# Designing a minibinder against NusG

The target is the transcription termination/antitermination protein NusG from a Lentisphaerota bacterium.

Target sequence: MRLGWFVLQTLTGQEQKVQRLLEAKSKELGLDASIGEVLMPTERVTSVKMGKKTTVVKKLFPGYLFIQAAVYEDDGKKRNEPVWSFIKGIQGVIGFLGGEPPREMRAAEVDAICGQVAGVEEKPKPKVDFEPGELVRITDGPFMNSSGVVQSIDHDHGRLTVMVTIFGGETPVDLEYWQVEREVPAAPAPHAAK

Starting binder: SSEREEREEEYLRQYEELRAEFMEASEKFQKSQEELLARMGGTDDEDEKDRLEKEMKREEEEMHKLFIGFAKQFSELRKEFRQ

Backbone model:
């Protein structure tokens, strides 16, 4: 079975969801050998605003993923309809760049992009050094720009729960690591250090 | 230090400028693809459908080349400021 590299268009903001769905549903449908890596290139960007240093992880290509998949059969000409239909049917997928038939990436193109992200050889489940009680700021999603205190961390799934003060009360919000950034403490959090 | 903060701010400025250029190119491409699809759906002329399909493929190839170019530019920007 021959895996090729392709650019996959997704709805902006749905890239990580599409990654997870591709992994989960491919296993469920017995297509996991036909789907290789799914890459979402990111960059860590630091800014200083009002004397505060903030660091965020930003997507390099919003609305796009790089997918390794058996989109073509072994002859490289005939489209593998079950695999193609599976990928196109994932919620949040617009389609392949290059249309129908999808354009396969050349080795040099893959090397250029993968070399940039080679230090992240795993799915977006980075090991983070957040701790419960730490002040963070939400950088993506419906709670963007809200601040909160980390309540719990799920390292196995790359998720955390942040207690956010919004809508006139405190609300626990489940977030991915990519949706938050560490904030420089301006005042002691409820769990104050001495 | 002040020098490190200035360097980080310059990286952010150049990064956001490059990212904005990519997003603008991507938006223009998506709008053009939507317009071409709408025109293909609005005609029964097979010759016109063929022309529109060829134009869509040309745009997709151009966008793919731009994508790779932006990837290289991001890589070079990162090298300039991070290594």
């Amino acid at each position: 079975m021959r895996l090729g590299w392709f650019v996959l268009q997704t709805l902006t903001g749905q890239e990580q969801k599409v990654q997870r769905l591709l992994e989960a549903k491919s296993k469920e449908l017995g297509l996991d050998a036909s789907i290789g890596e799914v890459l979402m290139p990111t960059e860590r960007v630091t800014s200083v605003k009002m004397g505060k240093k903030t660091t965020v992880v930003k997507k390099l290509f919003p609305g796009y993923l790089f997918i390794q998949a058996a989109v073509y059969e072994d002859d490289g000409k005939k489209r593998n309809e079950p695999v193609w239909s599976f990928i196109k049917g994932i919620q949040g997928v617009i389609g392949f760049l290059g249309g129908e038939p999808p354009r396969e990436m050349r080795a040099a193109e893959v090397d250029a992009i993968c070399g940039q992200v080679a230090g992240v050889e795993e799915k977006p489940k980075p090991k983070v050094d957040f701790e419960p009680g730490e002040l963070v700021r939400i950088t993506d999603g419906p709670f963007m720009n809200s601040s909160g205190v980390v309540q719990s961390i799920d390292h196995d799934h790359g998720r955390l729960t942040v207690m956010v003060t919004i809508f006139g009360g405190e609300t626990p919000v489940d977030l991915e690591y990519w949706q938050v950034e560490r904030e420089v403490p301006a005042a002691p959090a409820p769990h104050a250090a001495k | 230090s002040s020098e490190r903060e200035e360097r980080e701010e310059e990286y952010l400025r150049q990064y956001e400028e490059l990212r904005a250029e990519f997003m603008e190119a991507s938006e223009k491409f998506q709008k053009s693809q939507e317009e071409l699809l709408a025109r293909m759906g609005g005609t029964d002329d097979e010759d016109e459908k063929d022309r529109l399909e060829k134009e869509m493929k040309r745009e997709e190839e151009e966008m793919h080349k731009l994508f790779i170019g932006f990837a290289k530019q991001f890589s070079e920007l990162r090298k300039e400021f991070r290594q």

Every structure and outcome here comes from computational prediction, so real binding may differ.

## Along the binder's first helix

Problem: Binder S26 lies against target Y64 and hydrogen-bonds to it. Can you tell me whether S26T improves predicted affinity?

Solution: No, predicted affinity drops, and the starting design remains the parent, the best so far. T26 keeps both interactions, while binder E61 loses its salt bridge to target R103. The local contacts do not explain the drop, though threonine's branched side chain may suit a helix less well.

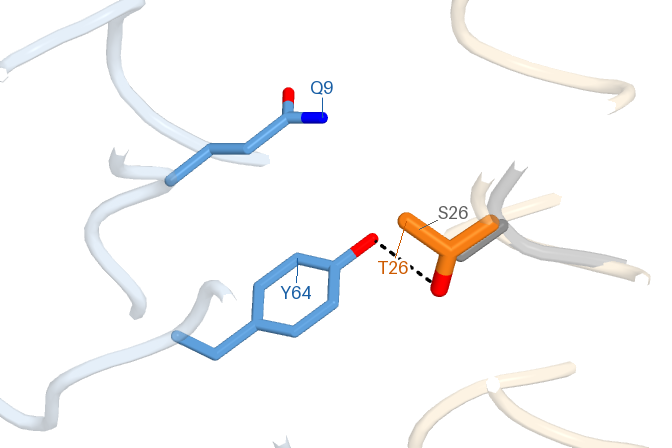
S26T near target Q9 and Y64, with the old side chain gray, the new one orange and target residues blue. These views use one predicted model apiece and draw its polar contacts as dashes; the text goes by what most predictions agree on, which may be fewer bonds.

Problem: Binder E5 only grazes target V48. Briefly: E5S and binding?

Solution: No effect is predicted, so the parent stays. S5 brushes target K53 instead, and neither marginal contact seems to matter much.

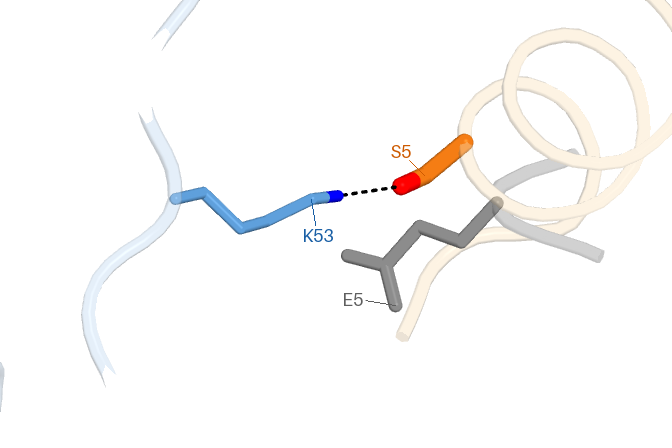
E5S beside target K53.

Problem: Binder Y15 rests on target E43, V45, K58 and L60. Is the Y15F variant a better binder than the parent?

Solution: Yes, it is predicted to be better, and Y15F is carried forward. F15 touches the same residues. The tyrosine hydroxyl had no hydrogen bond to the target, so removing it probably spares the cost of burying a polar group.

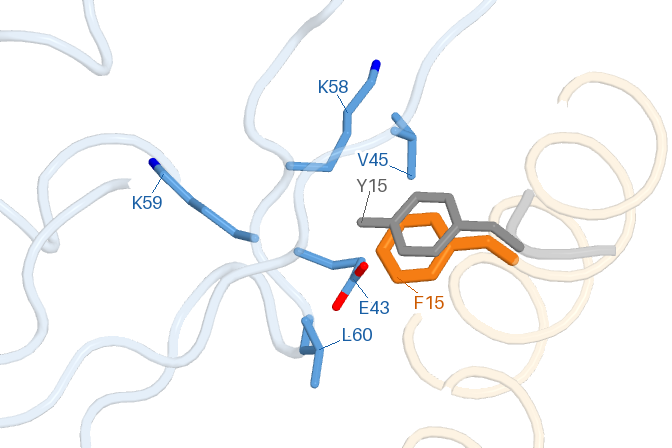
Y15F among target E43, V45, K58, K59 and L60.

## The far end of the second helix

Problem: Binder F74 sits against target L60 and F61. Would you say F74E improves affinity?

Solution: No, predicted affinity drops sharply, and the mutation is discarded. E74 still touches L60 but loses F61 and comes close to target E43. It likely pays twice, giving up hydrophobic packing and bringing negative charges together.

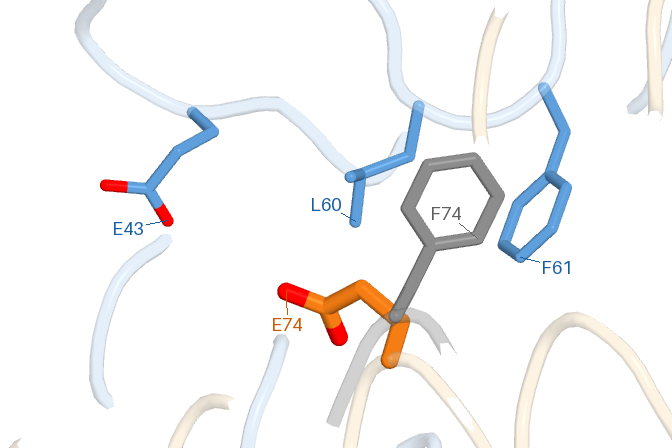
F74E with target E43, L60 and F61.

Problem: Binder R78 leans on target E43, forms a salt bridge with it and hydrogen-bonds to the backbone of target I113. In short: R78Y and binding?

Solution: No effect is predicted, and R78 stays. Y78 gives up those interactions and lies against target Q116. Either the new packing compensates, or the salt bridge is worth less than it looks.

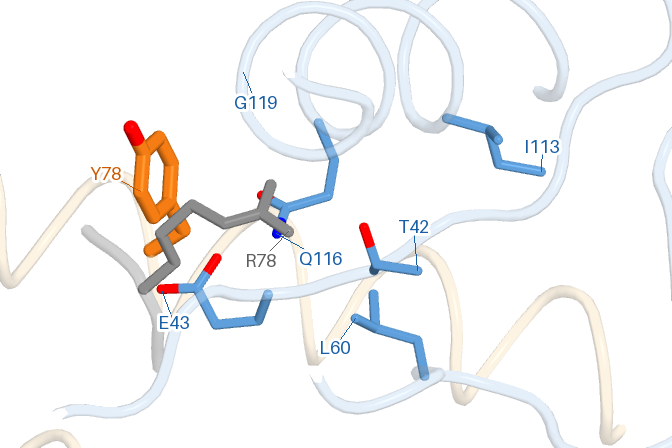
R78Y near target E43, I113 and Q116.

## Beside target V48 and Y64

Problem: Binder E9 touches target S47 and hydrogen-bonds to the backbone of V48. Does the E9M variant bind better than the parent?

Solution: No, they are predicted to be on par, and the parent is kept. M9 merely skims V48, which suggests that the lost hydrogen bond contributes little.

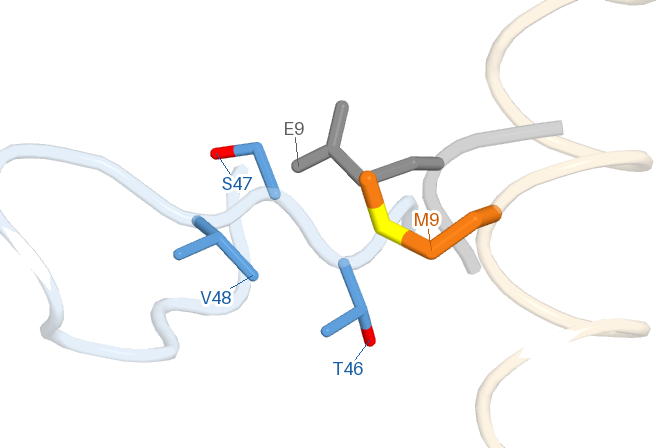
E9M beside target T46, S47 and V48.

Problem: We return to binder S26, which touches and hydrogen-bonds to target Y64. Can you tell whether S26D improves affinity?

Solution: Yes, predicted affinity improves, and S26D joins Y15F in the parent. D26 makes the same kinds of contact as serine and threonine, so contacts alone cannot separate them. A carboxylate may accept the tyrosine's hydrogen bond more strongly than either hydroxyl does.

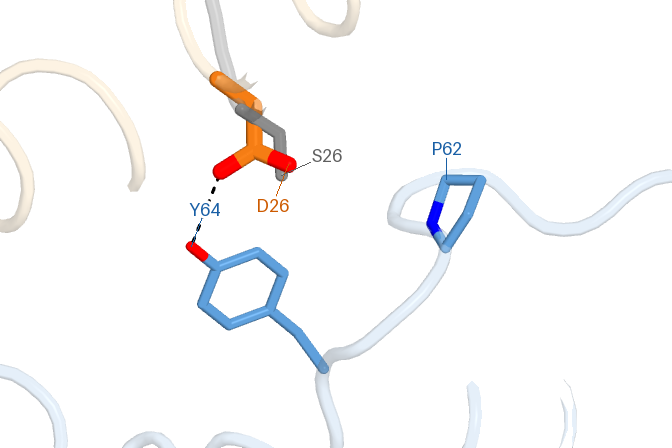
S26D near target P62 and Y64.

## Glutamates on both helices

Problem: Binder E62 has no lasting contact with the target. Briefly: E62Q and binding?

Solution: The prediction shows no effect, and the parent stands. Q62 comes just within reach of target I166 and F167, apparently too lightly to count.

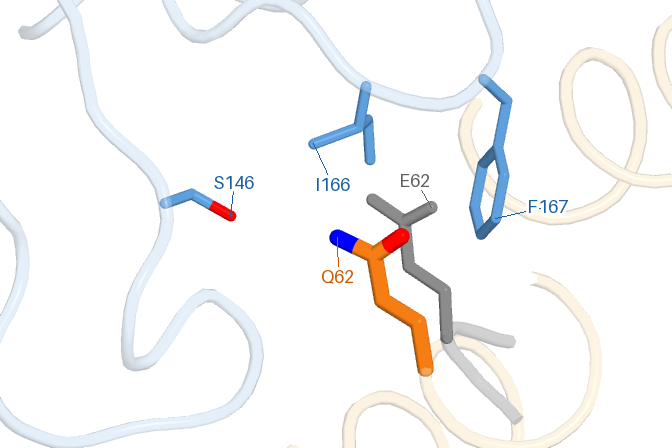
E62Q near target S146, I166 and F167.

Problem: Binder E16 forms a salt bridge with target K58. Is the E16R variant the better binder?

Solution: No, it is predicted to be poorer, so E16 stays. R16 finds no stable partner, and binder E8, L12 and Q30 also lose contacts. Reversing the charge removes the attraction to K58, which probably helps hold this helix in place.

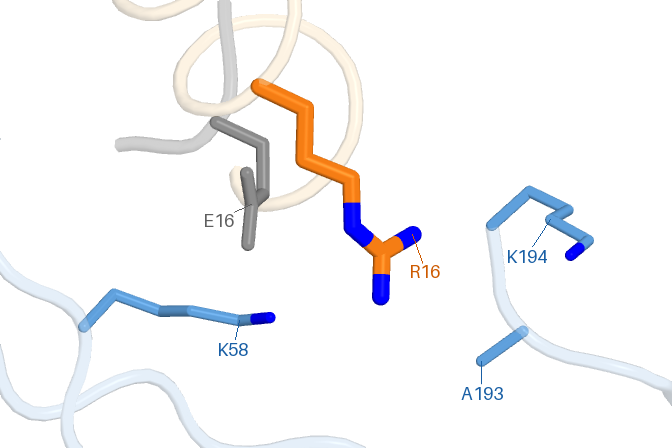
E16R with target K58, A193 and K194.

Problem: Binder E59 does not consistently touch the target. Do you expect E59W to improve affinity?

Solution: No, predicted affinity is steady, and the parent is unchanged. W59 does not engage the target either, although binder Q33 gains a hydrogen bond to target Q9 and binder Q30 loses one to Y64. A large hydrophobic ring presumably needs a surface to cover before it can help.

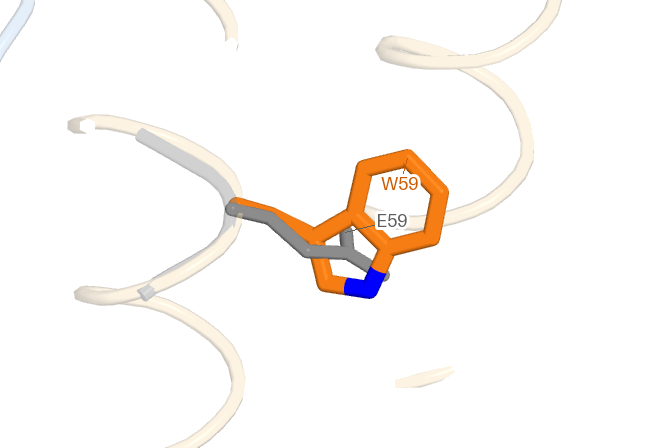
E59W, with no target residue close enough to be drawn.

## Around target E43 and F61

Problem: Binder R78 is still salt-bridged to target E43. R78E and binding?

Solution: It greatly impairs predicted binding, and the parent keeps R78. E78 loses the bridge and only brushes target Q116, while binder E8 and Y11 lose some packing. Tyrosine also gave up the bridge, with no net cost, so the likelier culprit is a negative charge in the neighborhood of E43.

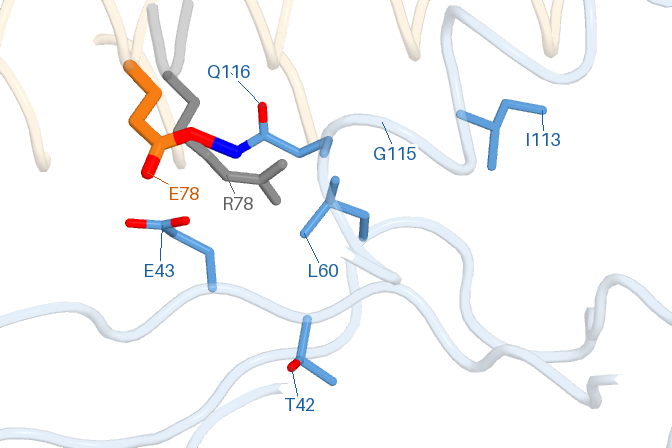
R78E near target E43, I113 and Q116.

Problem: Binder F22 nestles against target F61, P62 and Y64. Does the F22H variant outdo the parent?

Solution: No, it is the poorer binder in the prediction and is set aside. H22 keeps F61 and Y64 but loses P62, and binder E8, Y11 and Q30 lose contacts too. A smaller, more polar ring probably covers this hydrophobic patch less well.

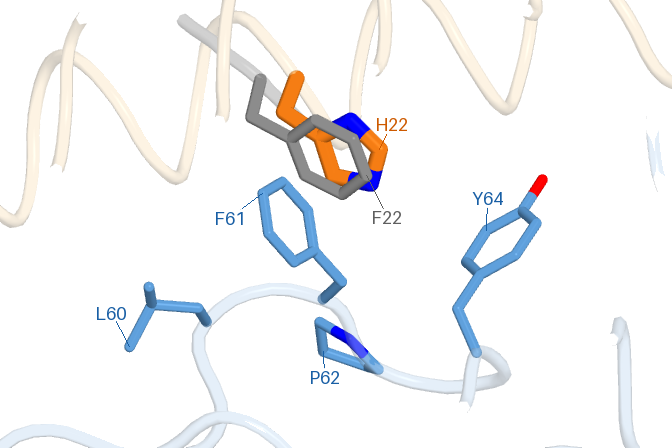
F22H with target L60, F61, P62 and Y64.

Problem: Consider binder F74 again, against target L60 and F61. Can you tell me whether F74I improves affinity?

Solution: No, predicted affinity drops, so F74 stays. I74 loses F61 and scarcely reaches L60, and several contacts along the binder's first helix disappear. Being hydrophobic seems insufficient here without the reach and flat face of the ring.

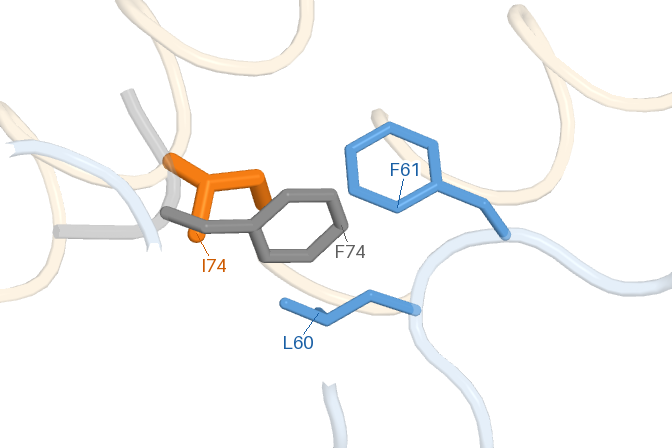
F74I beside target L60 and F61.

## The target's loops and the binder's surface

Problem: Binder E60 lies against target G98 and hydrogen-bonds to the backbone of G99. Briefly: E60S and binding?

Solution: It improves predicted binding, and E60S enters the parent. S60 still touches G98 and now hydrogen-bonds to the backbone of both glycines, including a main-chain to main-chain bond with G98. Binder H64 also gains contact with G98. The short side chain probably lets the helix settle closer to this loop.

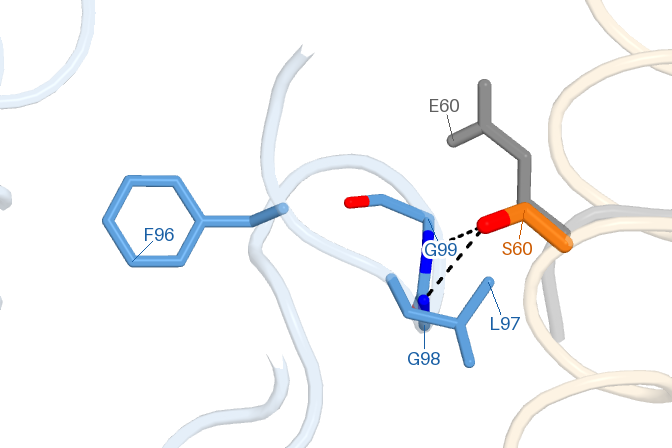
E60S beside target F96, L97, G98 and G99.

Problem: Binder F74 still covers target L60 and F61 in this parent. Is the F74A variant a better binder?

Solution: No, it is predicted to be poorer and is not kept. A74 retains L60 but loses F61, and binder R78 loses its hydrogen bond to the target I113 backbone. Glutamate, isoleucine and alanine all give up F61, which points to that aromatic contact as the valuable one.

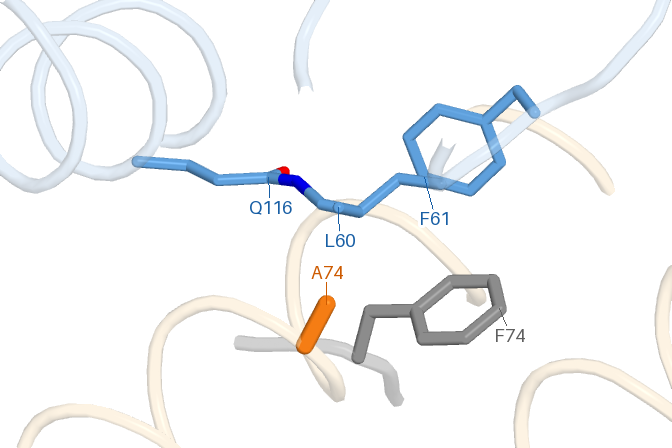
F74A with target L60, F61 and Q116.

Problem: Binder R19 hydrogen-bonds to the backbone of target K59 and sits near the positive charge of K58. Would you say R19H improves affinity?

Solution: No, predicted affinity holds steady, and R19 remains. H19 avoids the charge clash, hydrogen-bonds to the backbone of target K59 and L60, and touches L60 and P62. Binder E16 and F22, however, lose packing with K58 and P62 respectively, so gains and losses may cancel.

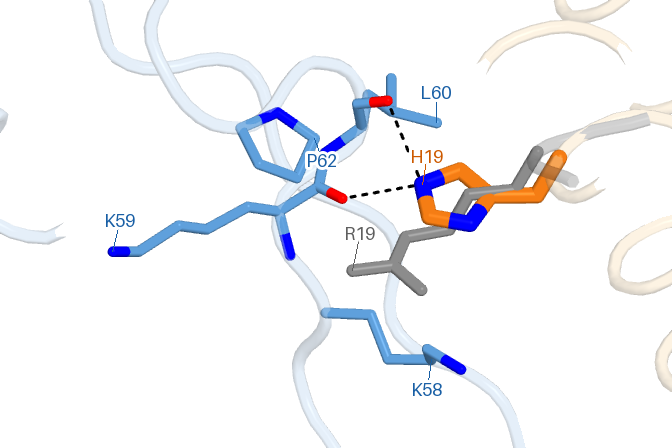
R19H among target K58, K59, L60 and P62.

Problem: Binder K54 makes no lasting contact with the target. In short: K54V and binding?

Solution: No effect is predicted, and the parent stays. V54 is also out of contact, so the target probably has little way to distinguish them.

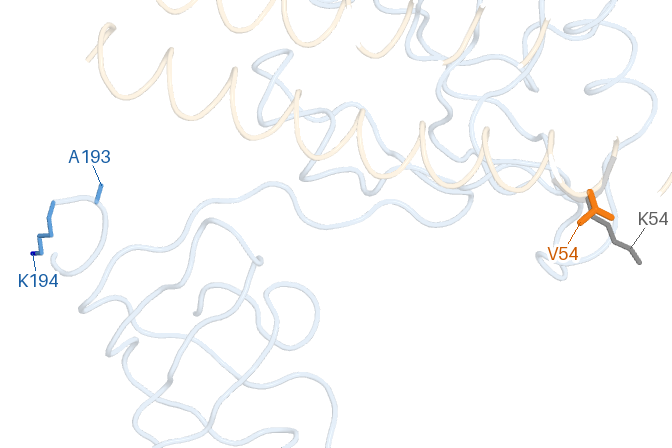
K54V with target A193 and K194.

## The whole interface

The best design carries Y15F, S26D and E60S. It is predicted to bind far better than the starting design, and its interface is modelled with confidence.

Final binder: SSEREEREEEYLRQFEELRAEFMEADEKFQKSQEELLARMGGTDDEDEKDRLEKEMKRESEEMHKLFIGFAKQFSELRKEFRQ

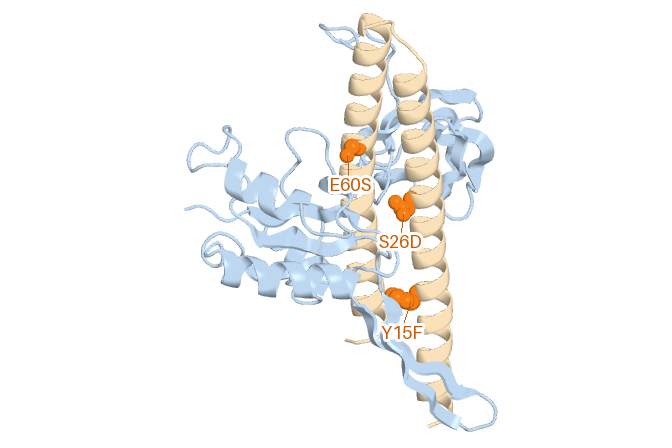
The final complex, with the target pale blue, the binder pale orange and the side chains that differ from the start as orange spheres.

The predictions favor a core of binder phenylalanines: F15 over target V45 and L60, F22 over F61, P62 and Y64, and F74 over L60 and F61. Binder F67 and F70 also meet target F61, while F29, M63 and H64 meet L97, though none of these was mutated.

Around that core, the predictions favor specific polar partners: aspartate at binder position 26 for target Y64, glutamate at 16 for K58, and a small serine at 60 for the backbone of G98 and G99. Position 78 accepts arginine or tyrosine, and 19 accepts arginine or histidine. The mutations tried at 5, 9, 54, 59 and 62 make little predicted difference.

What the predictions disfavor most is negative charge at binder position 74 or 78, on the side facing target E43. They also argue against arginine at 16, threonine at 26, and smaller or more polar replacements for the rings at 22 and 74.